A lone tyrosine stands among the leucines, isoleucines and charged side chains of a mostly helical site on the target, an F420-non-reducing hydrogenase iron-sulfur subunit D domain-containing protein. Facing it is a 68-residue minibinder.

The target sequence is MYEPKIIGYLCTYCSYPGADLAGTSRIKYPPNVNIIRVLCSGRVSPELILRTFREGADGVLVGGCHFGDCHFINGNHRTAKRIPILKKILEYAGIEPQRLRLEWISASEGERFAEVVKEFTETIQGLPPIREVLR

The starting binder is DEEEEEIEELVEELAETEDDEEAEELLEKLFEIGKSSKGKRYVLIFVAKHVLEINDPTFIEFLEAAAN

A model of the two together, with the target as the first chain:
């Protein structure tokens, strides 16, 4: 069993504060998640996600605001379209689509953040390390 | 070539649709057309460029390498 490298791109207004709440509330979640704060999930481009995989991440989590809560009007709607398409393209290219996960997590949902990270880590541990897929 | 033109038309529709069910149907059609080695490459290039806005060719090469 290997220890997966997971990168979490979290929206500064919703998901990042939710992750911060989980940490300050001492809610357990796997330590293998490296969190990167972004202004909006809509700025987490497919190119950035592919670069993240290419650099050795076994999984990528994108955390955004619930619909109606996005501070940049349409950022989360754009992400909601692009991520499913990217997952299908990954699968078509032979990369497990489960390695990419999009979640809408509010600032008050620290427990949900921790549960999502735990579930995602378990999912990635069930897959080979990304380096074995990328030859 | 007729296959490439069909892929281009479907990708244009995919880029413009805001209906999730339509997007899924278009992707299924694209993947069915793209079963051949040449078609698969063309589908990857066009969707990446025009729907996902990936313009750096190294990421196209990345997707192709994973596919083979």
């Amino acid at each position: 069993m290997y220890e997966p490298k997971i990168i979490g791109y979290l929206c500064t207004y919703c998901s990042y504060p939710g992750a911060d709440l989980a940490g300050t509330s001492r809610i357990k979640y796997p330590p293998n998640v490296n969190i990167i704060r972004v202004l909006c999930s809509g700025r987490v481009s497919p190119e950035l996600i592919l670069r993240t995989f290419r650099e050795g991440a076994d999984g990528v989590l994108v955390g955004g605001c619930h619909f109606g809560d996005c501070h940049f009007i349409n950022g989360n709607h754009r992400t909601a379209k692009r991520i499913p398409i990217l997952k299908k393209i990954l699968e078509y290219a032979g990369i497990e689509p489960q390695r990419l996960r999009l979640e809408w997590i509010s600032a008050s949902e620290g427990e949900r953040f921790a549960e999502v990270v735990k579930e995602f880590t378990e999912t990635i541990q069930g897959l080979p390390p990304i380096r074995e897929v990328l030859r | 070539d007729e296959e490439e033109e069909e892929i281009e038309e479907l990708v244009e529709e995919l880029a413009e649709t805001e209906d999730d069910e339509e997007a899924e149907e278009l992707l299924e059609k694209l993947f069915e057309i793209g079963k051949s080695s040449k078609g698969k490459r063309y589908v990857l290039i066009f969707v990446a460029k025009h729907v996902l806005e990936i313009n750096d060719p190294t990421f196209i090469e990345f997707l192709e390498a994973a596919a083979n």

That tyrosine, target Y92, meets binder F31, K40, V43 and L44. Binder helices 2 and 3 cover target I85 and I89, while helix 4 lies across target L50, R54 and I95. All structures and binding outcomes here are predictions, not measurements. Each mutant carries substitutions in the best binder so far, the working design, and is compared with it.

Do L27->Q and L63->K together impair binding? Yes, predicted binding is severely impaired. Binder L27 in helix 2 rests against target I85 and K88, and L63 in helix 4 against target L50 and I89. The mutant cannot be placed reliably, so its contacts are unknown. Polar groups probably suit these greasy surfaces poorly, though either substitution could be responsible.

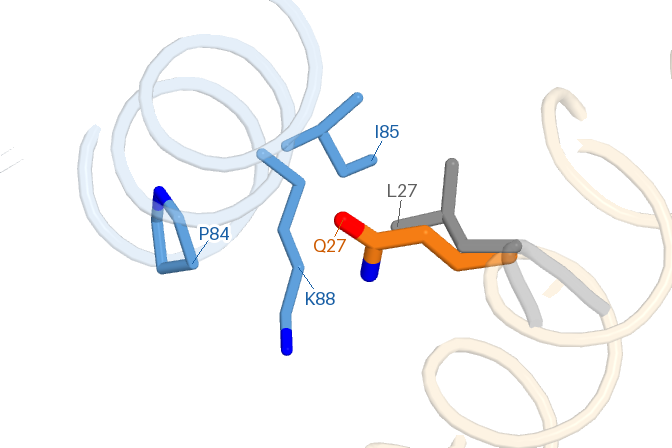
L27->Q is laid onto the earlier pose, with the old side chain gray, the new one orange, and target P84, I85 and K88 blue. These views use one predicted model apiece and draw its polar contacts as dashes; a bond that most other predictions lack is treated as absent in the text.

In short, what is the expected effect of F59->R with A66->W? They are expected to diminish binding greatly. In helix 4, binder F59 lies against target E47, L50, R51 and R54, and A66 touches target I95. No dependable pose emerges for the mutant. Arginine may be repelled by the target's arginines, and tryptophan may be too bulky.

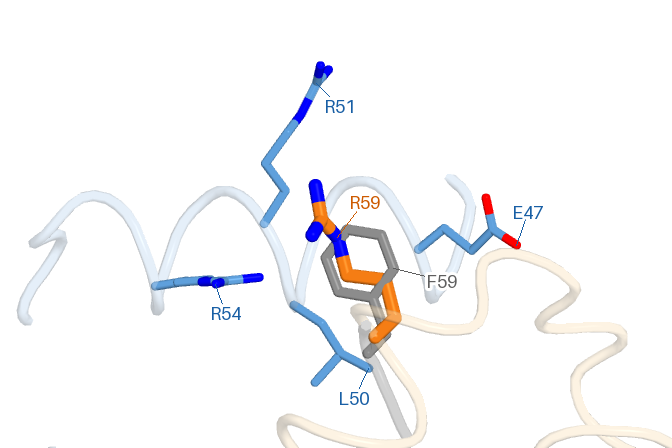
F59->R is shown with target E47, L50, R51 and R54.

Does V47->Q bring about stronger binding? No, predicted binding weakens sharply. Binder V47 in helix 3 sits on target I89, and with glutamine there the binder's placement becomes uncertain. Since this substitution comes alone, it suggests that the spot needs a compact, nonpolar side chain: a buried amide is costly without hydrogen-bond partners.

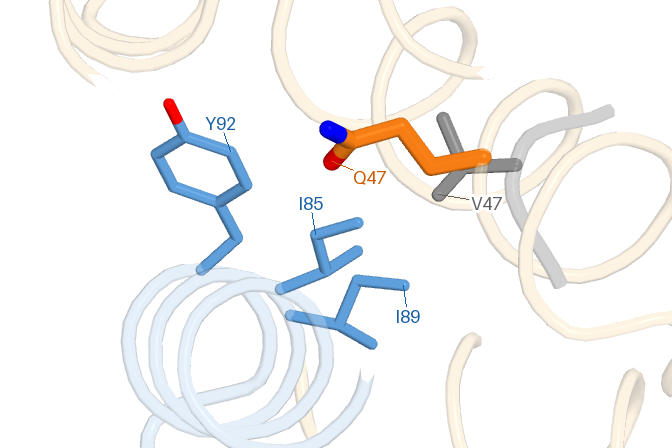
V47->Q is shown with target I85, I89 and Y92.

Where does the A48->L mutant land relative to the working design? Above it, in predicted binding. Binder A48 in helix 3 has no lasting target contact, whereas leucine just reaches target I89. Binder I54, F62 and L63 gain contacts with target L50, F53 and A93, respectively, while some packing on target I85 and I89 is lost. The benefit may therefore come from resettling the helices. L48 is carried forward.

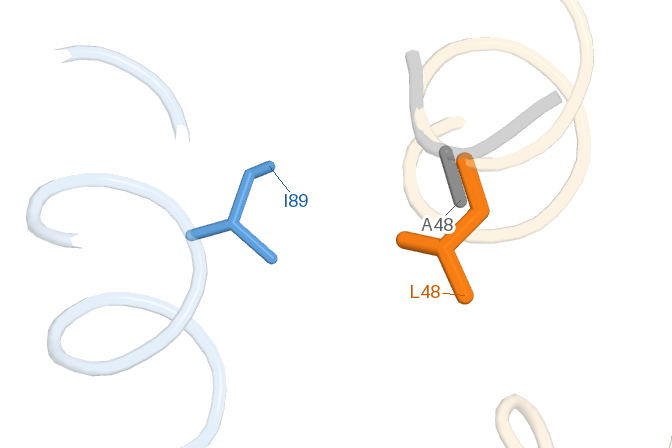
A48->L is shown with target I89.

Do L14->R, A15->P, T17->W and F62->Q impair binding? Yes, heavily, according to the prediction. Binder L14 and A15 in helix 1 and T17 just beyond it lose their contacts, including backbone hydrogen bonds to target K81. Binder Q62 hydrogen-bonds to target R54 but gives up the ring's packing against target F53, R54, I95 and L134. Lost nonpolar contact and a helix-disrupting proline are both plausible causes.

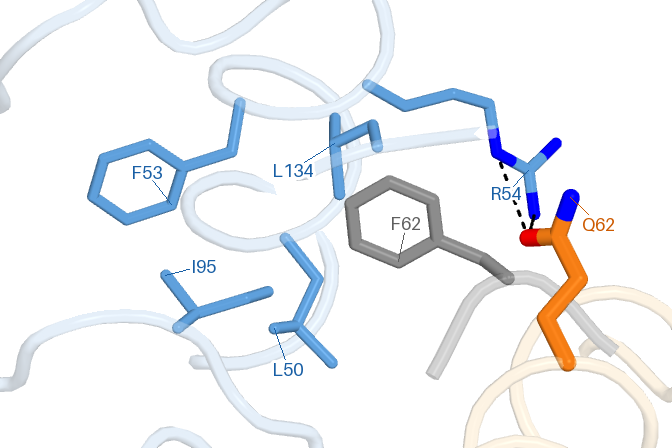
F62->Q is shown with target L50, F53, R54, I95 and L134.

What should we expect from F59->A alone? It is expected to diminish binding. The binder's ring spans target E47, L50, R51 and R54, but alanine only grazes L50 and R54. A methyl group seems too small to cover the target's leucine and the carbon stems of its charged neighbours.

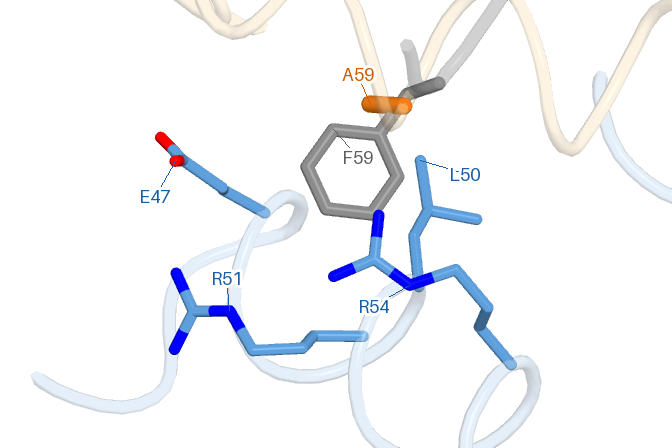
F59->A is shown with target E47, L50, R51 and R54.

Do E13->R, N55->R, T58->E and A65->R produce stronger binding? No, computed binding weakens. At binder position 58 in helix 4, a hydrogen bond to target R54 becomes a salt bridge, while position 65 loses its backbone hydrogen bond with target R135. Binder position 13 still has no steady contact, and 55 still brushes target E47. A new charge pair does not guarantee an overall gain.

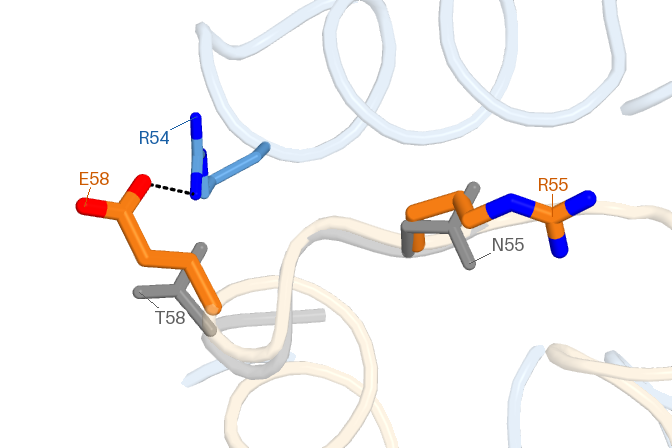
T58->E and N55->R are shown with target R54.

Where does E12->R land relative to the working design? About on par in predicted binding. Neither side chain at this helix 1 position holds on to the target, which may explain why reversing the charge matters little. Target K81 trades a hydrogen bond with binder A15 for a salt bridge with binder E18. The substitution is not kept.

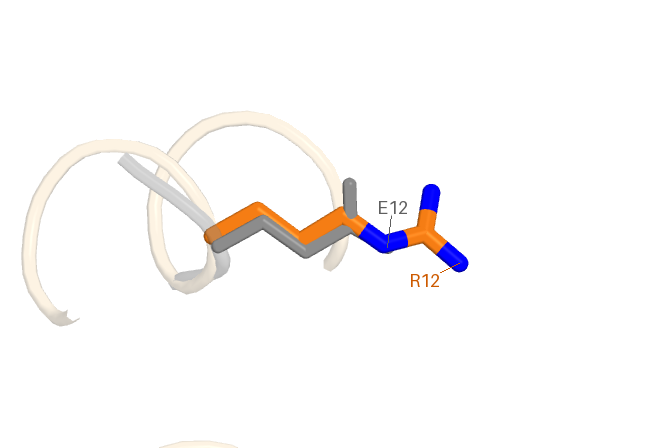
E12->R is shown with no target residue near enough to draw.

Do I45->T, I54->V, F59->L and F62->M impair binding? No, they improve predicted binding. Binder L59 keeps all the ring's partners, and flexible M62 retains target R54 and L134 while exchanging target F53 and I95 for L50. In the binder's loop, V54 stays on target P46 and L50, and N55 gains a backbone hydrogen bond to target E47. Binder L48 now rests fully on target I89, while position 45 remains out of contact. Smaller nonpolar side chains may seat more snugly, but no single substitution can take the credit. All four are carried forward.

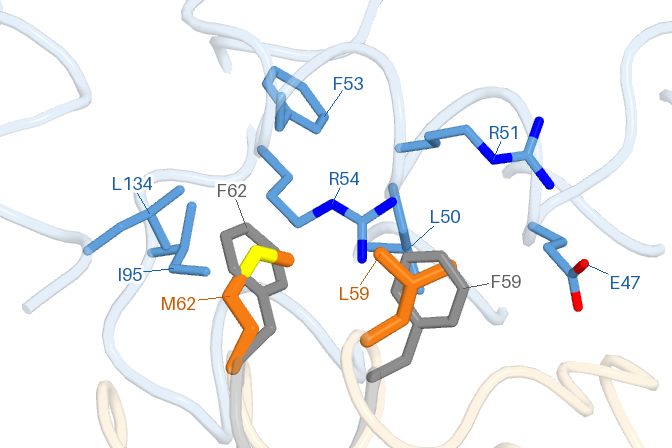
F59->L and F62->M are shown with target residues including E47, L50, R54 and L134.

What is the expected effect of T17->W with V51->H? They are expected to reduce binding. Binder loop position 17 loses its backbone hydrogen bond to target K81, and position 51 in helix 3 no longer covers target I85. Neither new ring finds a steady partner, so both may fit poorly.

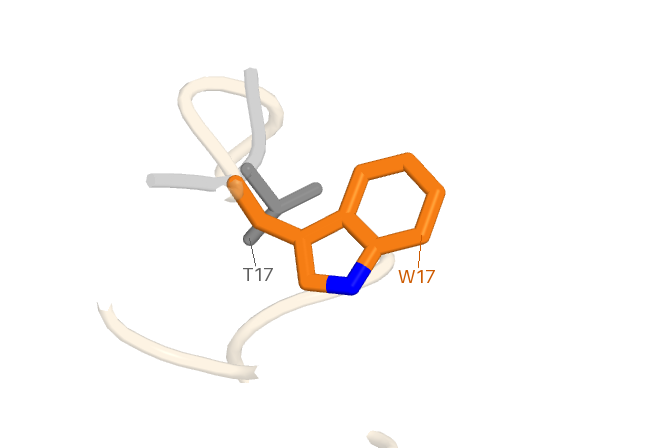
T17->W is shown with the old binder laid onto the new pose and no target residue near enough to draw.

Do G39->Q, L52->S, L63->F and A65->D strengthen binding? No; predicted binding roughly matches the working design. Binder S52 keeps target P46 but loses I85 and L86, whereas binder F63 keeps target L50 and trades A93 for L90, I95 and L134. Binder position 39 still skims target Y92, and 65 loses its faint touch on target R135. The larger ring may offset what serine gives up. None of these is kept.

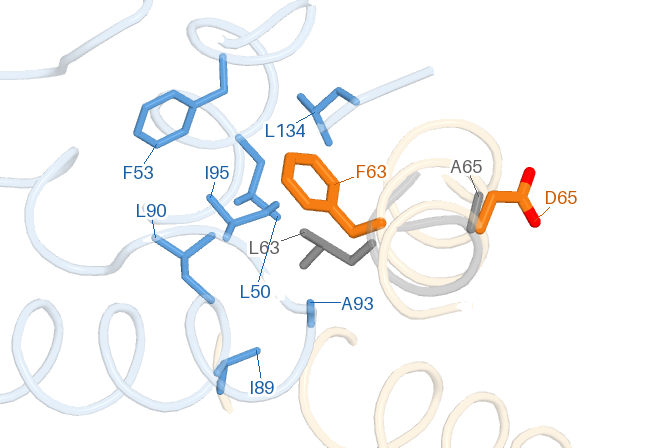
L63->F and A65->D are shown with target residues including L50, L90, I95 and L134.

Where does the mutant with F46->H and A65->R land? Its predicted binding is above the working design's. Binder position 46 in helix 3 has no steady target contact before or after, and 65 in helix 4 only brushes target R135 in either form. The contacts do not explain the gain. Both substitutions are carried forward.

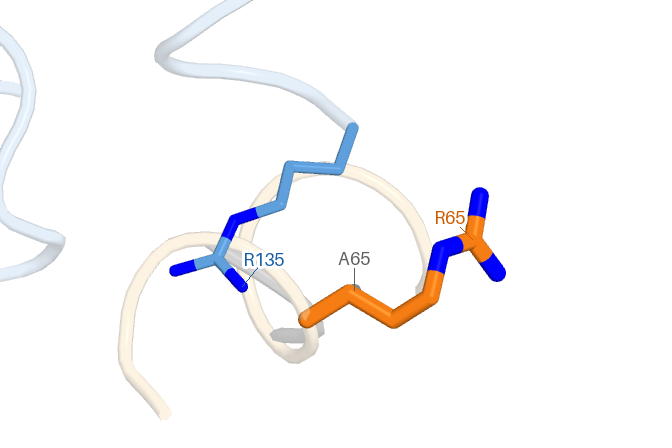
A65->R is shown with target R135.

Do L48->T, V54->I, N55->D and M62->F impair binding? Yes, modelled binding is impaired. Binder T48 loses target I89, and D55 loses the backbone hydrogen bond to target E47, whose charge may repel it. Binder I54 keeps valine's partners, and F62 regains target F53 and I95 but leaves L50. The losses at 48 and 55 are reasonable suspects, though neither is isolated.

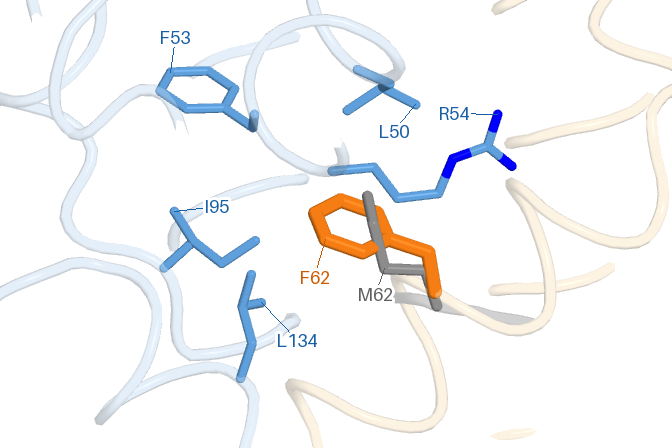
M62->F is shown with target L50, F53, R54, I95 and L134.

Briefly, what should L52->I do? It is expected to diminish binding. At the end of binder helix 3, isoleucine keeps target P46, I85 and L86 and adds I89. However, binder F31 loses target I89, and K40 loses its hydrogen bond to the backbone of target Y92. Branching nearer the backbone may nudge the binder out of its seat.

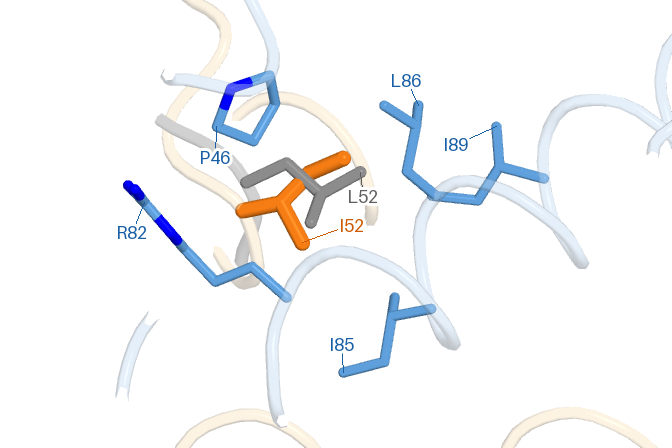
L52->I is shown with target P46, R82, I85, L86 and I89.

Do G34->P, K40->R, L59->F and A67->V bring about stronger binding? No, predicted binding weakens. Binder P34 and R40 lose their predecessors' hydrogen bonds to target Y92, and V67 touches target A93 without the former backbone bond. Binder F59 has the same partners as leucine, but nearby D56 loses its links to target E47 and R54. The missing polar contacts probably contribute.

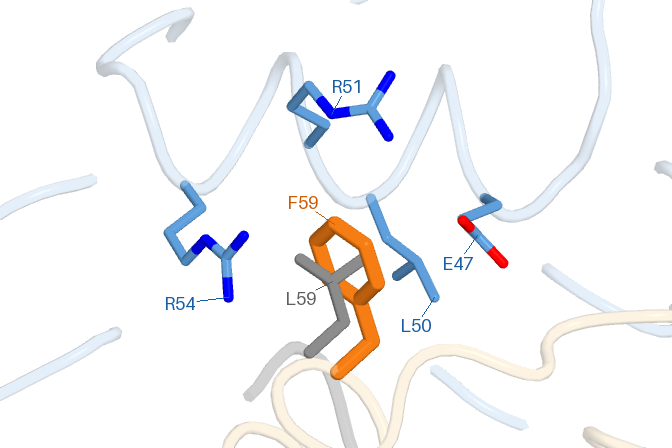
L59->F is shown with target E47, L50, R51 and R54.

Where does A66->V land relative to the working design? About level in predicted binding. Near the end of binder helix 4, valine touches target G94, V133 and L134 in place of I95, while binder M62 loses target L50. The exchange appears to balance out, and alanine stays.

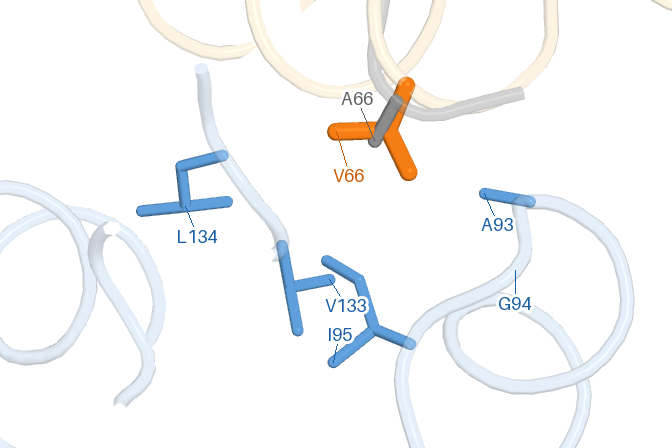
A66->V is shown with target A93, G94, I95, V133 and L134.

The best design overall carries I45->T, F46->H, A48->L, I54->V, F59->L, F62->M and A65->R, and is predicted to bind far better than the starting binder.

Its sequence is DEEEEEIEELVEELAETEDDEEAEELLEKLFEIGKSSKGKRYVLTHVLKHVLEVNDPTLIEMLERAAN

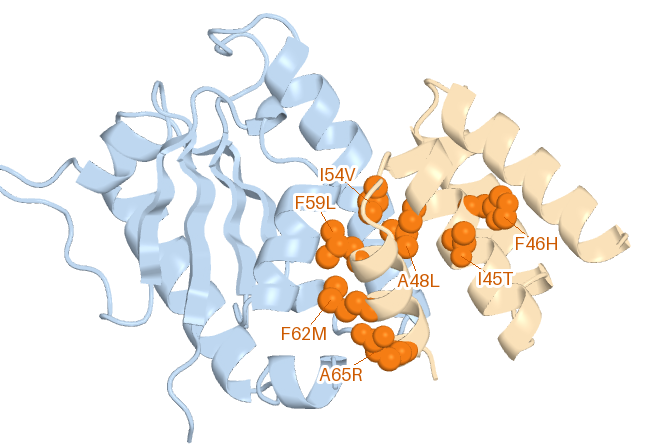
The whole final complex shows the target in pale blue and the binder in pale orange, with side chains that differ from the start as orange spheres.

The predictions favor a closely fitted nonpolar face. Over target I85, I89 and Y92, that means binder L27, F31, V43, L44, V47, L48, V51 and L52, with single substitutions supporting valine at 47 and leucine at 48 and 52. Around target L50 and R54, they favor medium-sized hydrophobic residues, with binder V54, L59 and M62 supported as a group and either leucine or phenylalanine plausible at 63. At the rim, the favored design has hydrogen bonds to target E47, K81, Y92 and A93, and salt bridges from binder D56 to target R51 and R54.

In the binder, the predictions argue against glutamine at 47, alanine at 59 and isoleucine at 52. Less certainly, because these substitutions come in groups, they also disfavor polar or charged residues at 27, 51, 59, 62 and 63, and prolines or bulky replacements where the backbone hydrogen-bonds to the target.